The target is the sulfurtransferase complex subunit TusD from Buchnera aphidicola: MKYMLVITGPIYGNQNAITGLLFARNLFSSGNNISSIFFYCNGVTNANINYSPDYNEFNLLQAWIDLHKKFRVKLKICTSAALRRGVISNKKKNMNQISIHFQFIGLIEIVQEMKNCDRIIQF

The starting design is a 69-residue minibinder: SFYDDLPEEDKEFLVDFYRNVIEPYLGIKLKTRDEILDWFEKQGIFAFPYKDPASMKKLKARLKKLENQ

The site combines target helices, bearing Asn16, Thr19, Phe23, Val111 and Met114, with a strand running from Arg119 to Phe123. The binder lays its own short strand alongside, with its first and third helices covering the surface nearby. All structures and outcomes here are computed, with each effect judged from a predicted interface and nothing measured. Each step makes one mutation in the parent, the best design so far.

What happens on changing the binder's arginine 62 to lysine? The modelled interaction gets weaker. Like the arginine, the lysine reaches from the third helix to hydrogen-bond with target Gln122, and it also rests against that residue. The local contacts therefore do not explain the loss, though elsewhere binder Phe13 leaves target Tyr3 and Arg119. Arg62 stays.

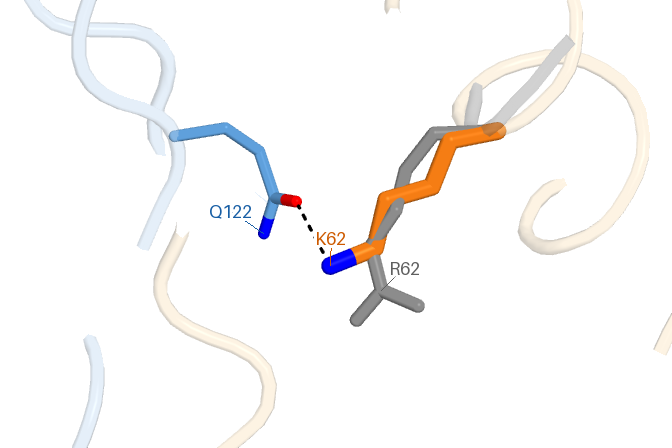
Arginine 62 to lysine beside Gln122, with the old side chain gray, the new one orange and target residues blue. Each close-up shows one of several predicted models, with close polar atoms joined by dashes; some don't hold up in repeat predictions, and the text doesn't count them.

What about isoleucine 45 to valine, in the loop before the binder's strand? This comes out behind in the prediction. Isoleucine touches target Asn16, Thr19 and Phe123, whereas valine, one carbon smaller, reaches only Phe123. The spot seems to need isoleucine's reach, and the parent keeps it.

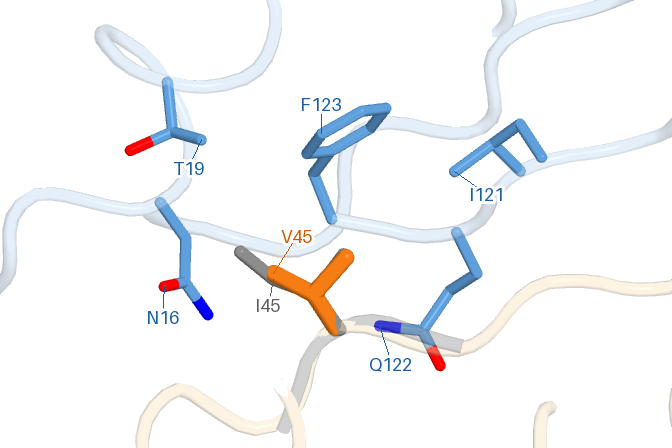
Isoleucine 45 to valine, with the target's Asn16, Thr19 and Phe123.

How does leucine 59 to tryptophan fare in the third helix? The predicted interaction weakens. Leucine lies against target Met114 and Ile120. Tryptophan keeps Met114, reaches Val6 and hydrogen-bonds to Gln122, but gives up Ile120, and the backbone bond from binder Tyr50 to target Asp118 disappears. The large ring may fit this patch less well, despite its new contacts. Leu59 remains.

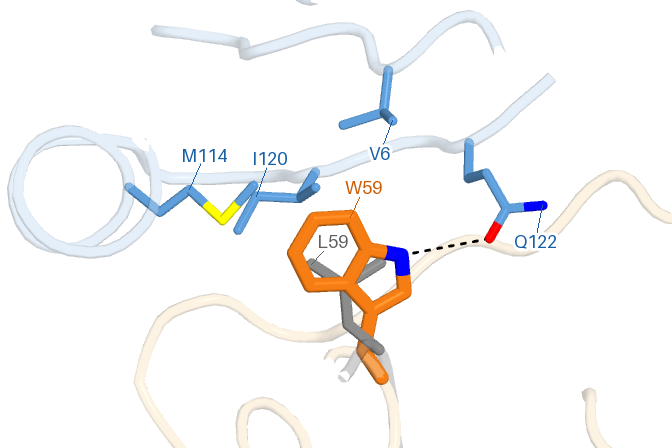
Leucine 59 to tryptophan among the target's Val6, Met114, Ile120 and Gln122.

One turn earlier, what does methionine 56 to phenylalanine do? The prediction hardly moves. Both side chains touch target Met114, but the ring trades Ile120 for Val111, which binder Lys60 stops touching. One hydrophobic arrangement appears as good as the other, and the parent is unchanged.

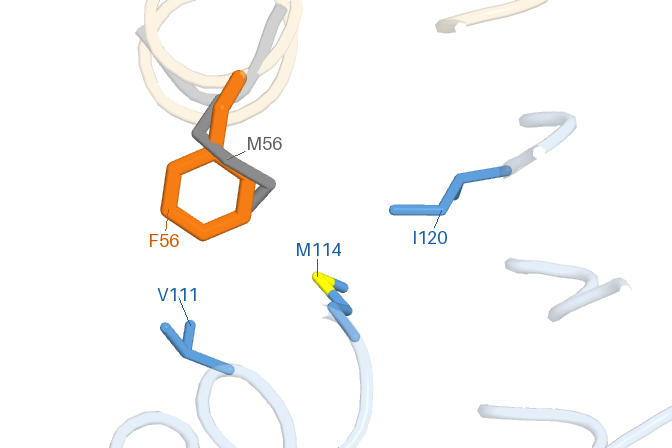
Methionine 56 to phenylalanine near the target's Val111, Met114 and Ile120.

What follows from tyrosine 50 to valine, in the loop after the binder's strand? The modelled interaction gets stronger. Tyrosine lies against target Met114 and Lys115. Valine leaves Met114 but nestles against Lys115, Cys117, Asp118, Arg119 and Ile120, keeping the backbone hydrogen bond to Asp118. A compact residue may settle more easily where the target's helix turns into its strand. The Val50 design becomes the parent.

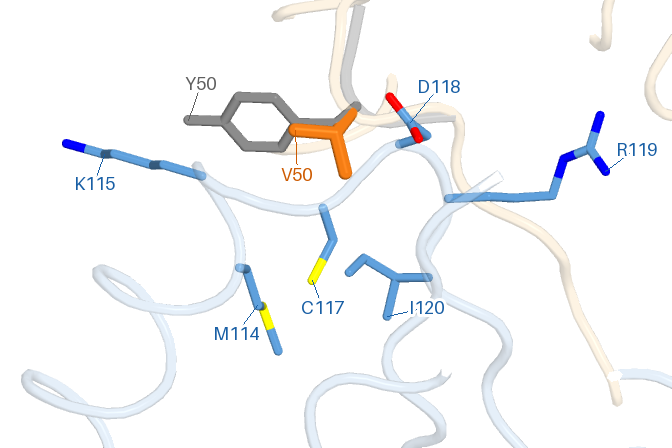
Tyrosine 50 to valine, with the target stretch from Met114 to Ile120.

And valine 50 to glycine, which removes the side chain? The result is about level with the parent. Valine's packing vanishes, but the backbone bond to target Asp118 holds, and binder Lys51 gains a salt bridge to Asp118 and a contact with Asn116. These may compensate, or the earlier gain may owe more to removing tyrosine than to adding valine. Val50 is retained.

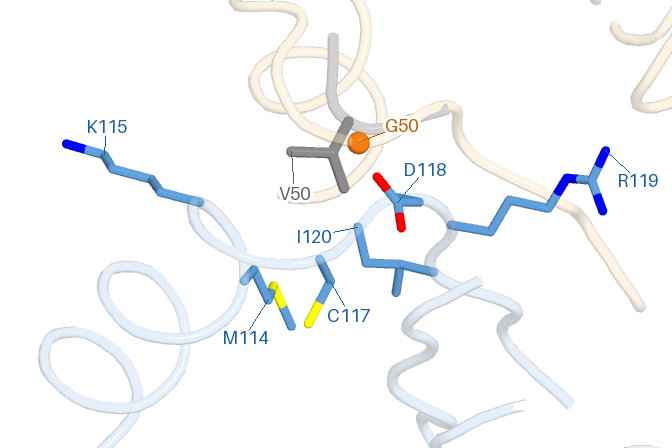
Valine 50 to glycine, with the target's Lys115, Asp118 and Ile120.

Within the binder's strand, what is the effect of phenylalanine 48 to leucine? There is little predicted difference. Leucine loses the ring's contact with target Ile120 but preserves the backbone hydrogen bond to it. Pairing between strands uses main-chain atoms, which may be why the ring is dispensable. The parent keeps Phe48.

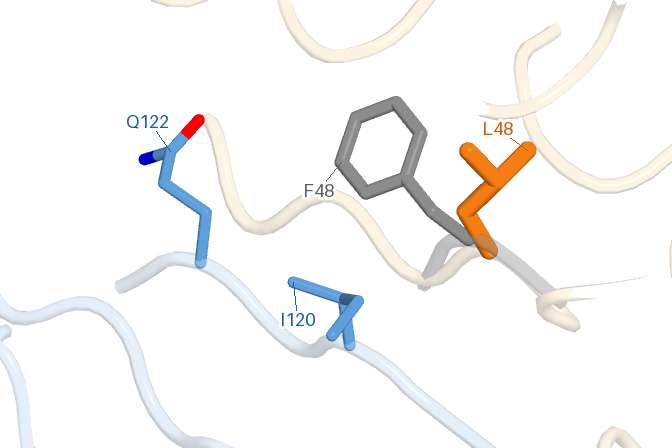
Phenylalanine 48 to leucine beside the target's Ile120 and Gln122.

In the first helix, how does isoleucine 22 to valine turn out? It makes no real difference in the prediction. Isoleucine only grazes target Thr19, and so does valine, so there is little contact to lose. The mutation is not kept.

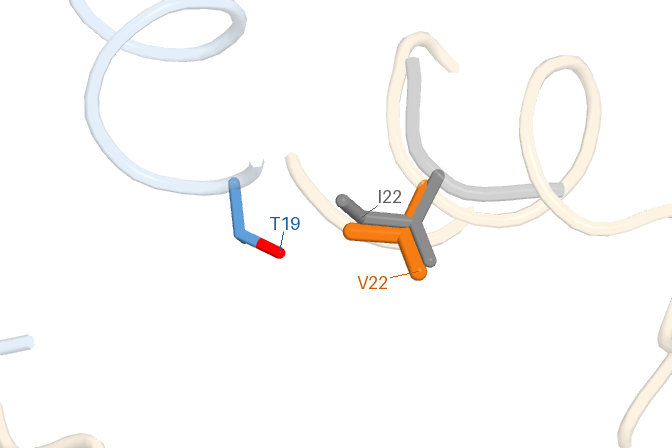
Isoleucine 22 to valine near the target's Thr19.

What does arginine 62 to leucine bring? The modelled interaction holds steady. In this parent, arginine both hydrogen-bonds to target Gln122 and leans on it, and leucine retains only the packing. Meanwhile binder Leu63 and Leu66 gain contacts with target Tyr40, while Met56 loses Met114 and Ile120. The hydrogen bond seems neither essential nor, given the lysine result, sufficient. Arg62 stays.

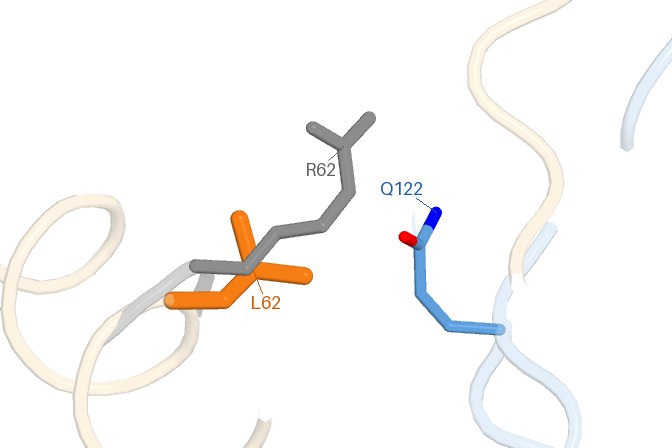
Arginine 62 to leucine beside the target's Gln122.

What about glutamate 9 to aspartate, early in the first helix? The two come out roughly even. Glutamate forms a salt bridge with target Arg119, which the shorter aspartate scarcely reaches. That bridge apparently adds little, perhaps because binder Asp10 also pairs with Arg119. The parent is unchanged.

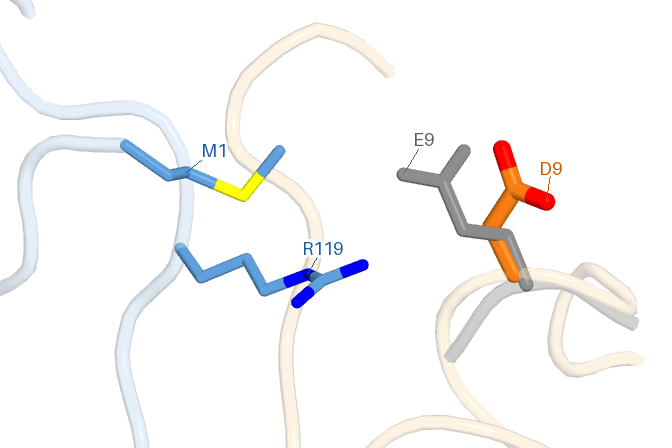
Glutamate 9 to aspartate, with the target's Met1 and Arg119.

Near the end of the third helix, what comes of leucine 66 to glutamate? The prediction stays much the same. Leucine's packing on target Thr8 gives way to hydrogen bonds with Thr8 and Gln122, while binder Gly44 loses its backbone bond to Gln122. These polar partners seem to accept either kind of side chain. Leu66 remains.

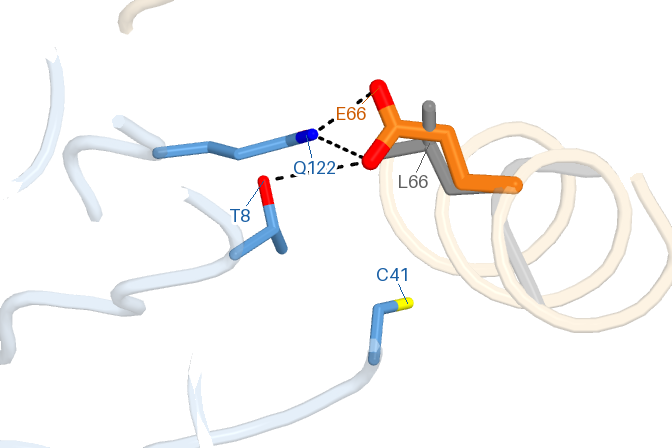
Leucine 66 to glutamate, with the target's Thr8, Cys41 and Gln122.

How does leucine 59 to lysine compare? It falls behind in the prediction. Lysine still touches target Met114 and Ile120, but brings a charge to a nonpolar patch, a likely cost. Farther off, binder Glu9 and Phe13 lose hold of target Arg119. Taken with tryptophan, this suggests a preference for a medium-sized hydrophobic residue, and Leu59 stays.

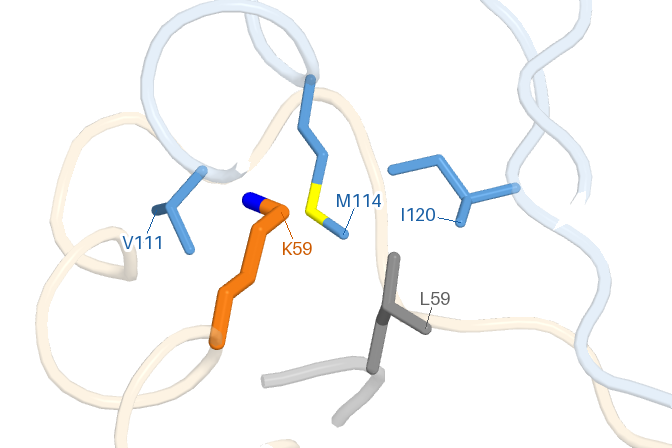
Leucine 59 to lysine near the target's Val111, Met114 and Ile120, with the old binder laid onto the new pose.

What happens with phenylalanine 48 to aspartate? The modelled interaction gets weaker. The backbone bond to target Ile120 survives and the side-chain contact goes, but leucine loses that same contact without penalty. The likelier trouble is a charge next to hydrophobic Ile120, or aspartate's poor tendency to form strands. Phe48 is kept.

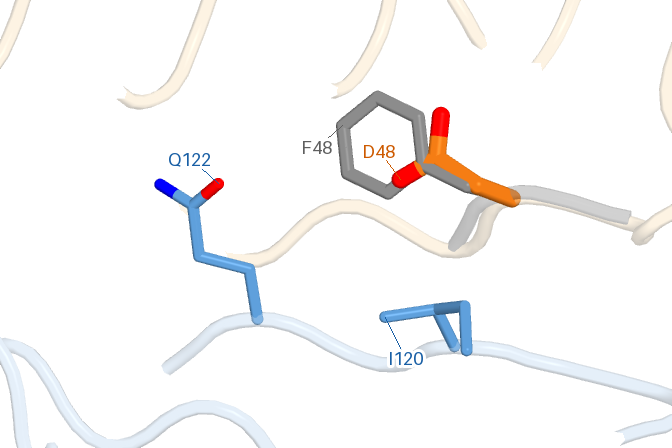
Phenylalanine 48 to aspartate beside the target's Ile120 and Gln122.

What does leucine 63 to phenylalanine do in the third helix? It ends up about level in the prediction. Leucine touches target Tyr40, and the ring adds Val6, Leu107 and Met114. However, binder Val50 leaves target Lys115, Met56 leaves Ile120, and Arg62 no longer leans on Gln122. The gains and losses may cancel, and the parent stands.

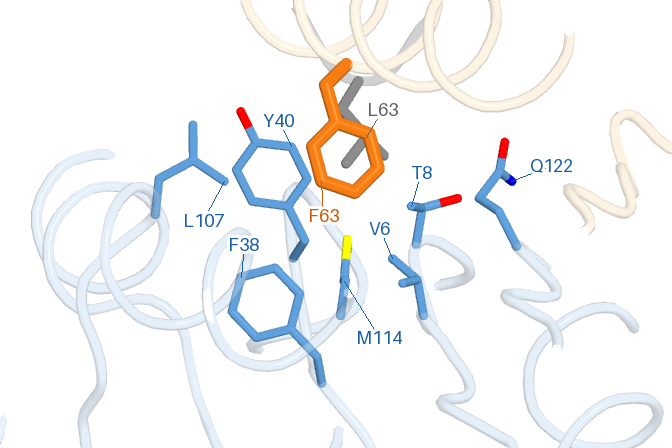
Leucine 63 to phenylalanine among the target's Val6, Tyr40, Leu107 and Met114.

And isoleucine 45 to asparagine? The modelled interaction gets far weaker. Like valine, asparagine keeps target Phe123 and loses Asn16 and Thr19, and here binder Met56 also comes away from target Met114 and Ile120. The larger drop plausibly reflects a polar amide sitting where a hydrophobic group fits. Ile45 stays.

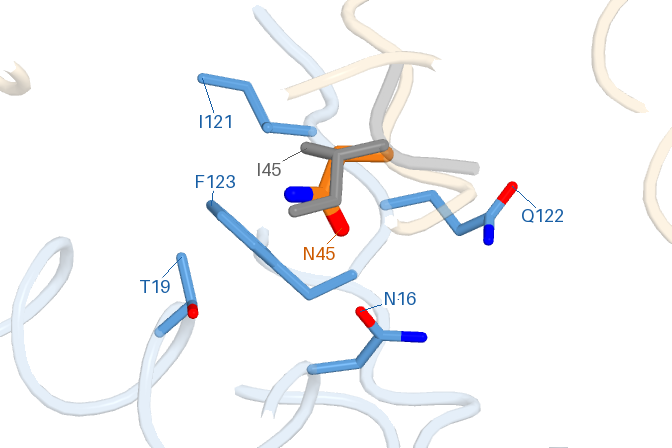
Isoleucine 45 to asparagine, with the target's Asn16, Thr19 and Phe123.

How does isoleucine 22 to leucine fare? It comes out ahead in the prediction. Leucine packs against target Thr19, which isoleucine and valine only brush. Its branch lies farther from the backbone, which may improve its reach and also suits a helix. Nearby, binder Phe13 trades target Leu27 for Ile121, and Glu9 loses its salt bridge to Arg119. This design becomes the parent.

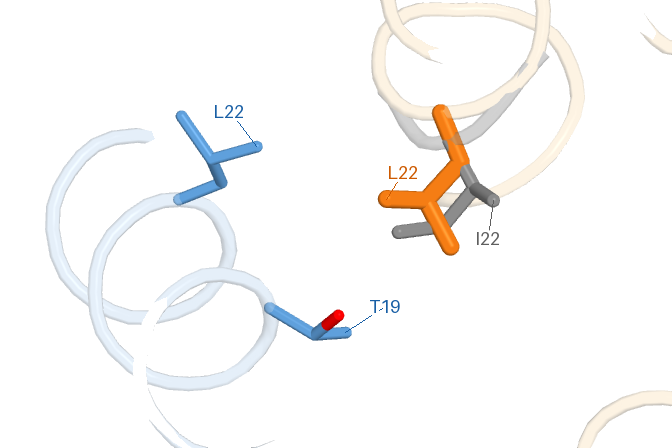
Isoleucine 22 to leucine in the binder, with the target's Thr19 and Leu22.

On this parent, what is the effect of valine 50 to tyrosine? The predicted interaction weakens. Tyrosine touches target Met114, Lys115 and Ile120 and keeps the backbone bond to Asp118, but loses valine's packing along Cys117, Asp118 and Arg119. Binder Phe48 also leaves Ile120. This agrees with the earlier comparison and again suggests that the ring fits this corner poorly. Val50 stays.

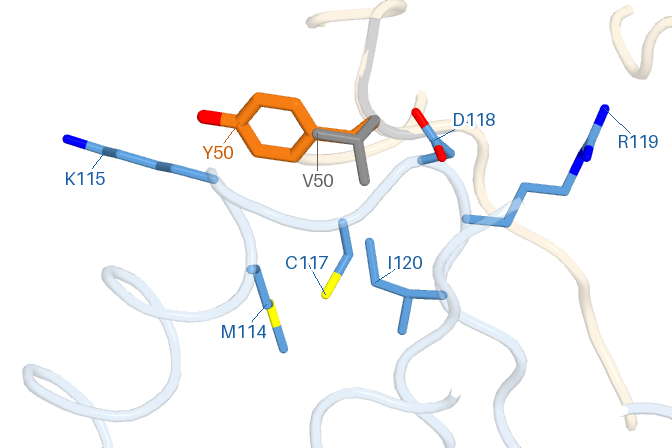
Valine 50 to tyrosine, with the target stretch from Met114 to Ile120.

The best design overall carries tyrosine 50 to valine and isoleucine 22 to leucine. It comes out far ahead of the start in the prediction, and its interface is modelled with confidence: SFYDDLPEEDKEFLVDFYRNVLEPYLGIKLKTRDEILDWFEKQGIFAFPVKDPASMKKLKARLKKLENQ

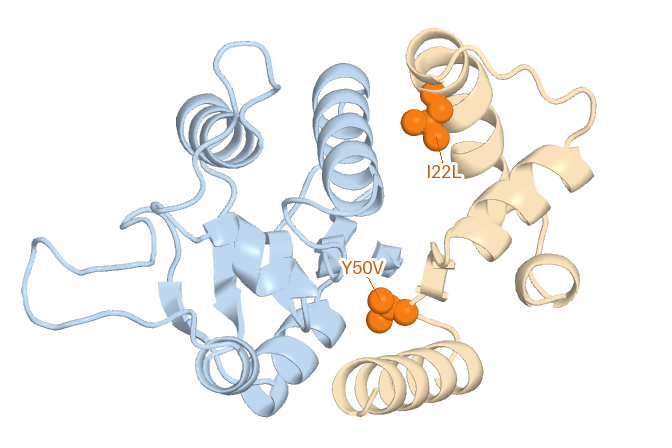
The whole final complex, with the target pale blue, the binder pale orange and the side chains that differ from the start as orange spheres.

The predictions favor a binder whose backbone pairs with the target's strand, with Phe46, Phe48 and Val50 bonding to target Gln122, Ile120 and Asp118. Around that pairing they favor hydrophobic side chains of the right size: isoleucine at 45 to span target Asn16, Thr19 and Phe123, leucine at 59 on Met114 and Ile120, and leucine at 22 against Thr19. Position 50 does best with a small residue, and 48 accepts phenylalanine or leucine. Binder Phe13, Phe17 and Tyr25 cover the target's helix around Phe23, and Glu67 pairs with target Arg84 and Arg85, though none of these is tested by mutation.

Binder positions 9, 56, 63 and 66 tolerate the substitutions tried, without predicted gain. The choices to avoid, by these predictions, are a shorter or polar residue at 45, a charge at 48 or 59, a bulky ring at 50 or 59, and lysine at 62.